Designing a nanobody against a DUF6455 domain-containing protein

This site on a DUF6455 domain-containing protein poses a mixed chemical problem. Its helices display aromatic and aliphatic side chains among charged and polar ones, so a binder must cover greasy surface without stranding polar groups away from water.

Target sequence: MHSLGNPIKHFWLVQDMARSTGVDLAQARRDGRLSPEDWSAMVTRCRGCQWTEGCEHWLDANKQGADAEVPPGCANRAVFDRLRETV

Starting nanobody: EVQLVESGGGLVQPGGSLRLSCAASGRTVSSIDIGWFRQAPGQEREFVALIEKGSGKTDYSDSAKGRFTISRDNAKNTVYLQMNSLKPEDTGVYFCAAADVSGKLTIYWGQGTQVTVSS

All structures and binding changes here are computed predictions, not experimental observations. Numbering runs sequentially along each chain rather than by an antibody scheme, and residues belong to the nanobody unless marked as the target's. Each variant is compared with the template, the best design so far.

1. Problem: Is L50H+D59Q+K104S+L105F a help, a hindrance, or neither for binding? Solution: A large predicted hindrance, so the template stays. In CDR2, Leu50 packs against target Asn6, Ile8 and Lys9, while Asp59 forms a salt bridge with that lysine. In CDR3, Lys104 meets target Glu37, and Leu105 meets target Trp39, Ser40 and Val43. The variant has no reliable pose, but losing the charge pair and burying a polar histidine may both hurt.

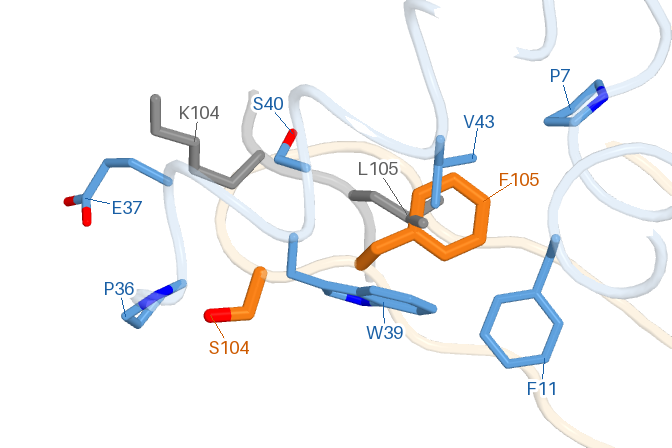
L105F+K104S near target Glu37, Trp39 and Val43, with old side chains gray, new ones orange and target residues blue. These views use one predicted model apiece and draw its polar contacts as dashes; the text counts only contacts that most of the models share.

2. Problem: How would you characterise the impact of I34M+I107M on the bound state? Solution: It is predicted to be stabilised, and both mutations enter the template. Like the isoleucines they replace, Met34 in CDR1 grazes target Ile8 and Met107 in CDR3 rests on target Phe11. Flexible methionine may fit more comfortably, but these unchanged contacts do not explain the gain.

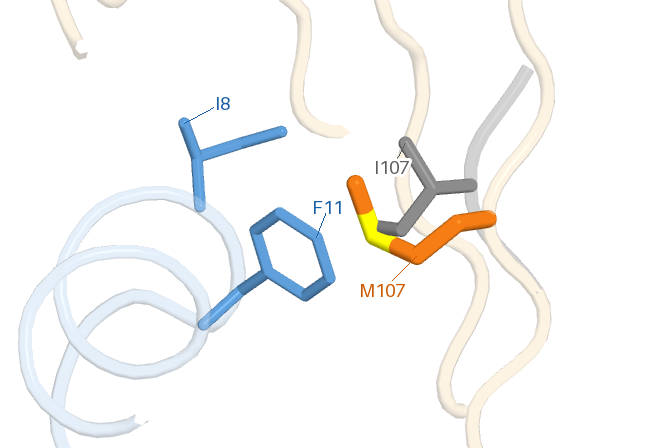
I107M beside target Ile8 and Phe11.

3. Problem: If I introduce D33E+A99S, does binding go down? Solution: Yes, predicted binding drops, and neither mutation is kept. Glu33 in CDR1 retains aspartate's hydrogen bond to target Asn6 and contact with target Pro7, and also reaches target Ile8. In CDR3, Ala99 touches target Pro7 and Ile8, whereas Ser99 touches only the proline. A hydroxyl may suit this nonpolar spot poorly, though the longer acid could also be responsible.

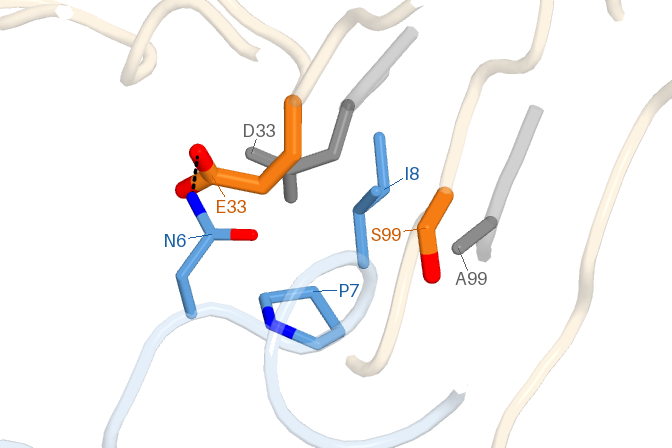
D33E+A99S beside target Asn6, Pro7 and Ile8.

4. Problem: Is binding gained or reduced with D33I+L50N+A97P+L105H? Solution: Greatly reduced in the prediction, so the template stands. No dependable pose emerges. Isoleucine cannot supply Asp33's side-chain hydrogen bond to target Asn6, and polar residues replace the leucines lying against target Ile8 and Val43. Proline may also distort the backbone at the base of CDR3, where Ala97 skims target Ile8.

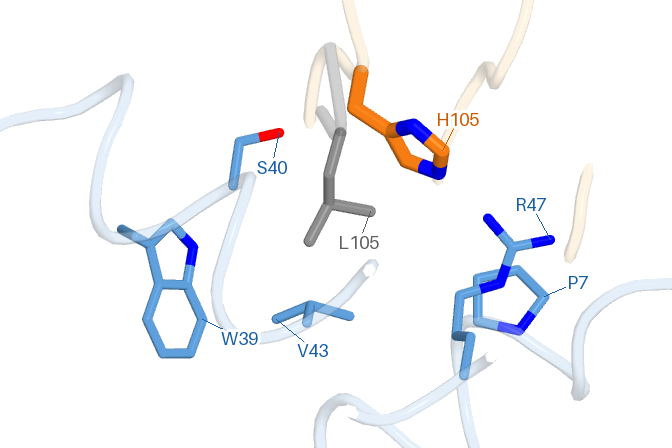
L105H overlaid on the template pose, near target Trp39, Ser40 and Val43.

5. Problem: What is your verdict on D33R+M107F: help, hindrance, or neither? Solution: A severe predicted hindrance, and the pair is dropped. The variant cannot be placed with confidence. Arginine may be too long for Asp33's place against target Asn6 and Pro7, and it reverses the charge. Phenylalanine also replaces a pliable contact on target Phe11 with a rigid ring.

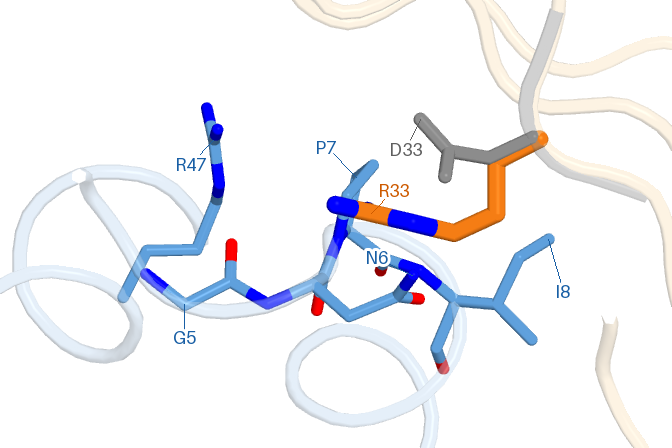
D33R overlaid on the template pose, near target Asn6, Pro7 and Arg47.

6. Problem: How does A99Y+V101S affect the bound state? Solution: It is strongly destabilised in the model, leaving the template unchanged. In the template's CDR3, Ala99 fits against target Pro7 and Ile8, and Val101 against target Pro7 and Arg47. The new contacts are uncertain, but tyrosine plausibly crowds the first site while serine removes nonpolar surface from the second.

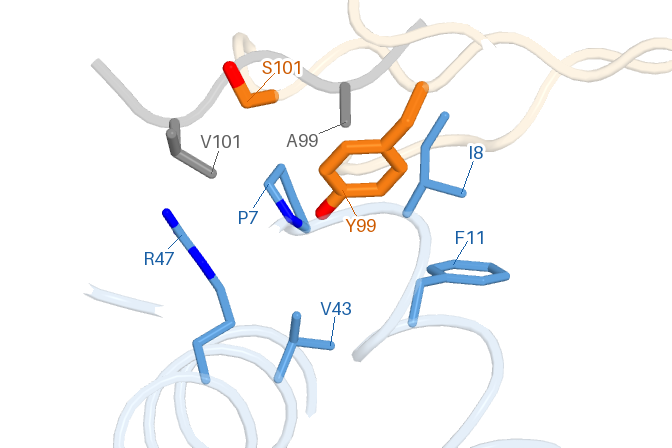
A99Y+V101S near target Pro7, Ile8 and Arg47.

7. Problem: So if I introduce A97F+A98L, does binding go down? Solution: Yes, it is predicted to fall sharply, and both alanines stay. These CDR3 residues only brush target Ile8, and enlarging them yields no trustworthy pose. Light contact need not mean spare room: bulky groups here may disturb the nanobody's own packing.

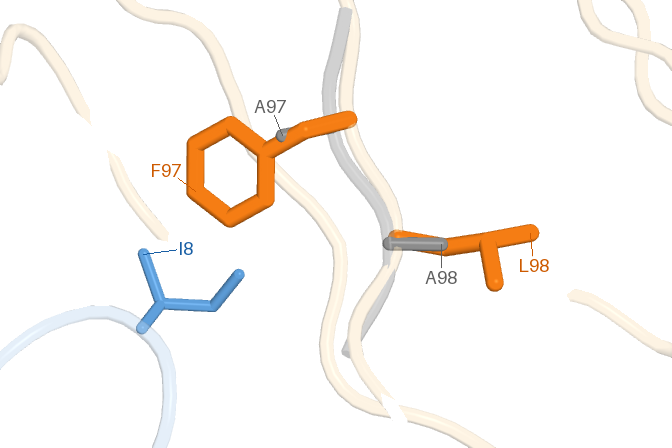
A97F+A98L overlaid on the template pose, near target Ile8.

8. Problem: Is binding gained or reduced with K104R+M107I? Solution: Neither; predicted binding is about the same, and the template is retained. Arg104 trades lysine's contact with target Glu37 for target Pro36 and Ser40, while Ile107 still covers target Phe11. Unless opposing effects cancel, both positions appear to tolerate conservative swaps.

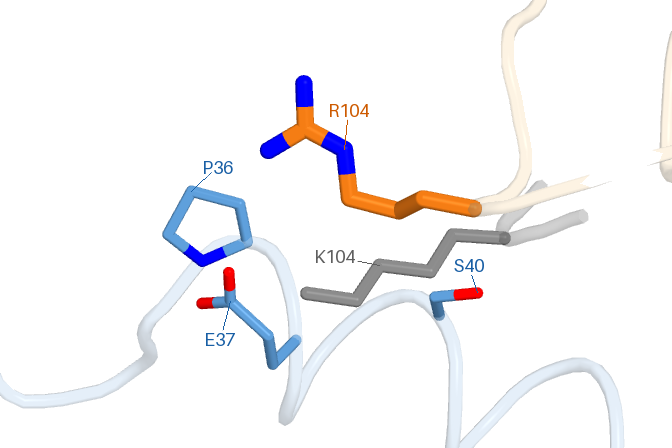
K104R beside target Pro36, Glu37 and Ser40.

9. Problem: Would you call D33A+L105V a help, a hindrance, or neither? Solution: A major hindrance to modelled binding, so it is set aside. Ala33 still touches target Pro7 but loses the hydrogen bond to target Asn6. Val105 keeps the backbone hydrogen bond to target Ser40 and the contact with target Val43, and now packs against that serine too. The missing bond is a likely cost, although valine's shorter reach may contribute.

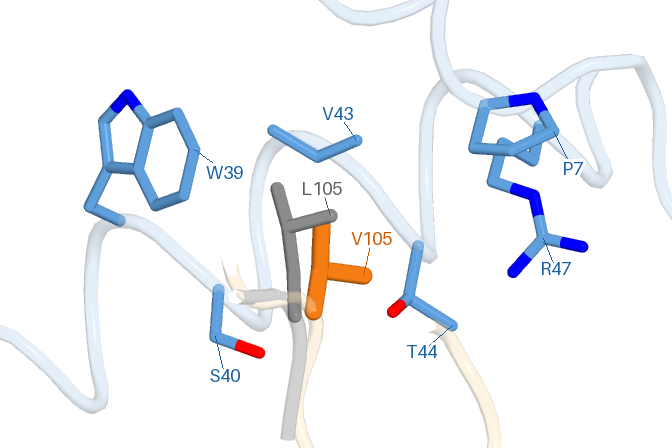
L105V near target Trp39, Ser40 and Val43.

10. Problem: What does G35Y+A98E+A99N+L105K do to the bound state? Solution: It is predicted to be greatly destabilised, and nothing carries forward. Gly35 in CDR1 and Ala98 lie at the fringe of target Ile8, Ala99 packs against it, and Leu105 covers target Val43. With no credible pose to inspect, one can only infer that bulk and charge sit badly in these largely nonpolar surroundings.

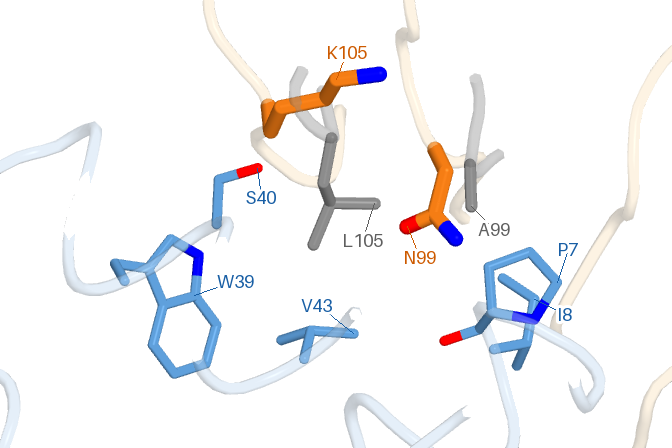
L105K+A99N overlaid on the template pose, near target Pro7, Ile8 and Val43.

11. Problem: If I make L50F+E52K+A97F+A98F, does binding drop? Solution: Yes, computed binding drops steeply, and the template holds. The new arrangement is unresolved. Rings replacing Leu50, Ala97 and Ala98 could overfill the space around target Ile8, and the charge is also reversed at Glu52, a CDR2 residue that just reaches target Asn6.

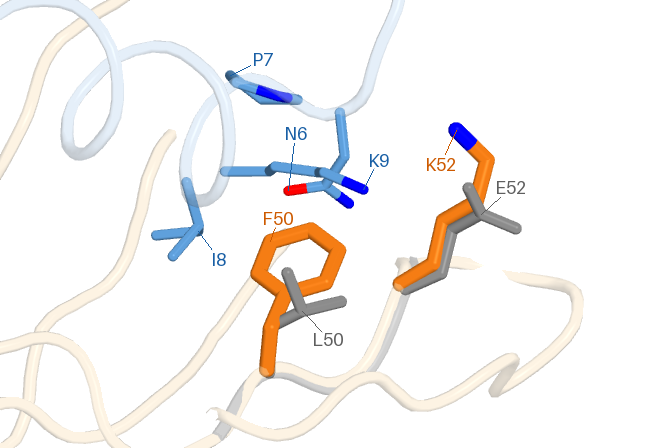
L50F+E52K overlaid on the template pose, near target Asn6, Ile8 and Lys9.

12. Problem: Does A97Y+V101T bring a gain or a reduction in binding? Solution: A large predicted reduction, so neither mutation is adopted. No convincing pose is found. Threonine resembles valine in shape but adds a hydroxyl where Val101 meets target Pro7 and Arg47. Tyrosine near target Ile8 seems the likelier problem, given the other bulky replacements of Ala97, though none is tested alone.

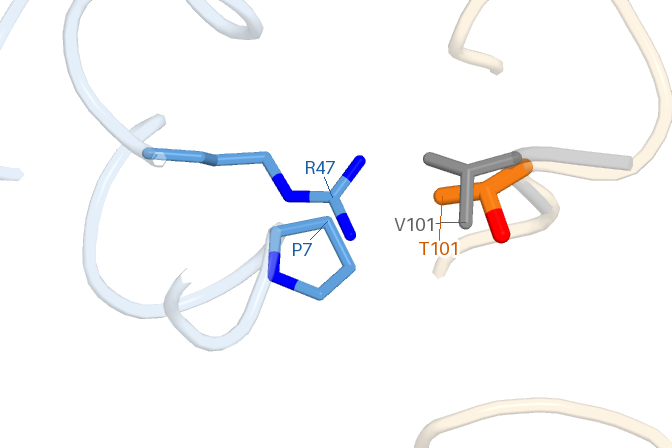
V101T beside target Pro7 and Arg47.

13. Problem: Could you give your verdict on G35I+A99F: help, hindrance, or neither? Solution: A substantial predicted hindrance, and the template remains. Gly35 scarcely contacts target Ile8, while Ala99 nestles against target Pro7 and Ile8. The variant's placement is unreliable, perhaps because larger side chains hold this stretch of target helix away.

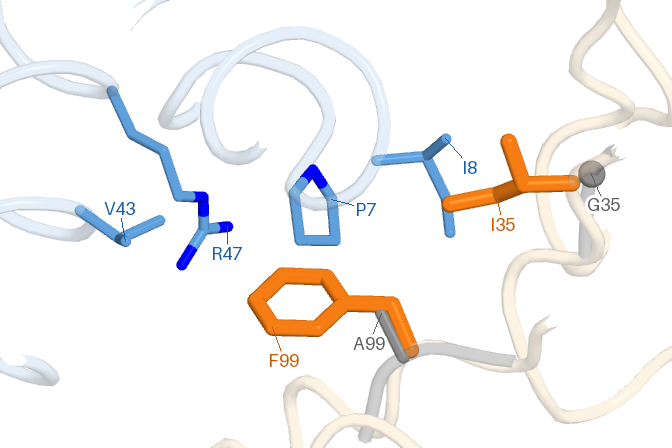
A99F+G35I overlaid on the template pose, near target Pro7 and Ile8.

14. Problem: How would you describe the effect of K104I+L105F on the bound state? Solution: It is stabilised in the model, and this variant becomes the template. Ile104 keeps lysine's contact with target Glu37 and adds target Pro36. Phe105 preserves leucine's backbone bond to target Ser40 and packing on target Val43, while extending to target Pro7, Phe11 and Trp39. Ala99 loses target Pro7, and Val101 loses target Arg47. The ring probably fills a hydrophobic hollow between helices, but credit belongs to the pair: L105F also appears in variant 1, which fares badly.

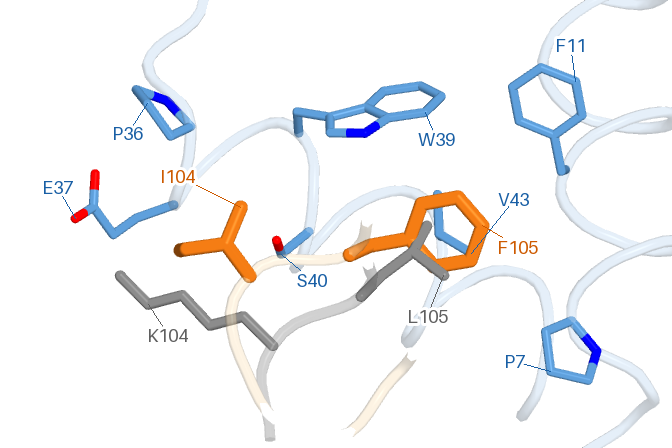
L105F+K104I near target Phe11, Pro36, Trp39 and Val43.

15. Problem: If I introduce M34V+I104N+F105Y+M107F, does binding go down? Solution: Yes, predicted binding falls heavily, so the template is kept. Tyr105 gains hydrogen bonds to target Thr44 and Arg47 but leaves target Pro7, Phe11 and Trp39 and loses the backbone bond to target Ser40. Asn104 merely grazes isoleucine's partners, Val34 makes no steady contact, and Phe107 touches target Ile8 and Phe11 as methionine does. Framework contacts shift too, with Phe37 losing target Phe11. The new hydrogen bonds apparently cannot repay the lost packing.

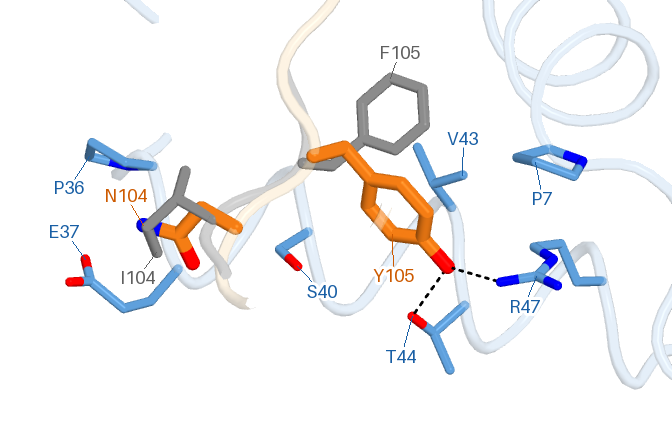
F105Y+I104N near target Pro36, Ser40, Thr44 and Arg47.

16. Problem: Is binding gained or reduced with T28S+E52D+D100E+V101P? Solution: Gained, by prediction, and all four mutations join the template. Asp52 turns glutamate's glancing contact with target Asn6 into a hydrogen bond. Pro101 keeps valine's contact with target Pro7 and adds target Arg47, while Ala99 regains target Pro7. Positions 28 in CDR1 and 100 in CDR3 make no lasting target contact before or after. The shorter acid and a stiffer loop are plausible causes, though neither is isolated.

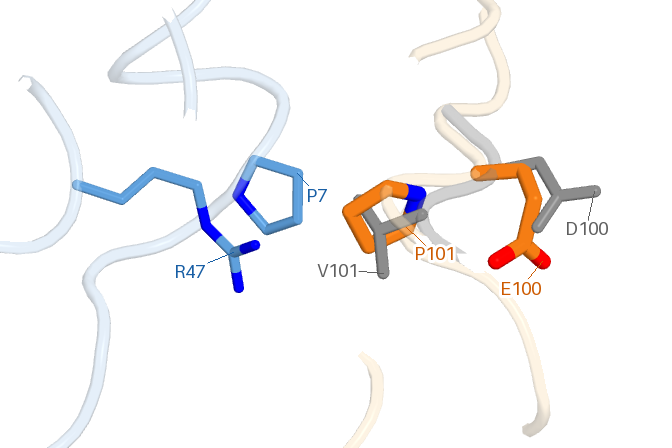
V101P+D100E near target Pro7 and Arg47.

Variant 16 is the best design overall, carrying T28S+I34M+E52D+D100E+V101P+K104I+L105F+I107M. It is predicted to bind far better than the starting nanobody, with a confidently modelled interface.

Final sequence: EVQLVESGGGLVQPGGSLRLSCAASGRSVSSIDMGWFRQAPGQEREFVALIDKGSGKTDYSDSAKGRFTISRDNAKNTVYLQMNSLKPEDTGVYFCAAAEPSGIFTMYWGQGTQVTVSS

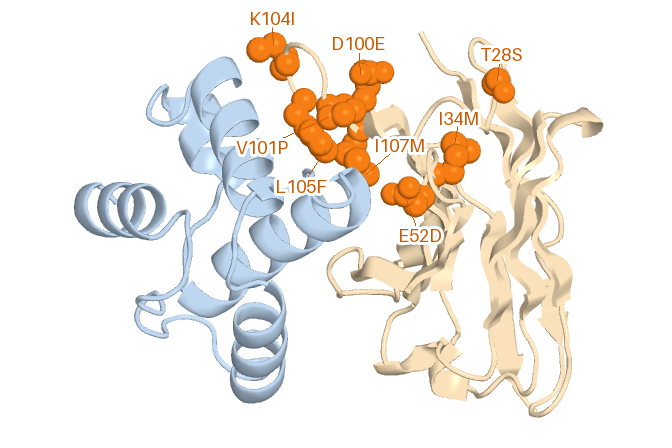
The final complex, with the target pale blue, the nanobody pale orange and side chains that differ from the start as orange spheres.

For this target, the predictions favor a hydrophobic centre with well-placed polar partners around it. Framework Phe37, Phe47 and Trp109, together with Leu50 and methionine or isoleucine at 107, cover target Ile8, Phe11 and Trp12. Phenylalanine at 105, paired with isoleucine at 104, spans the neighbouring helices, and Pro101 lies against target Pro7 and Arg47. Short acids at 33 and 52 hydrogen-bond to target Asn6, while Asp59 pairs with target Lys9. Some repulsion may remain, since Asp59 and Asp62 sit near target Glu56 and Asp60, respectively.

The predictions disfavor bulk at 35 and 97 to 99, replacement of Asp33, and polar or charged side chains at 50 and 105. Because every variant combines mutations, these preferences are inferred from patterns rather than established one position at a time.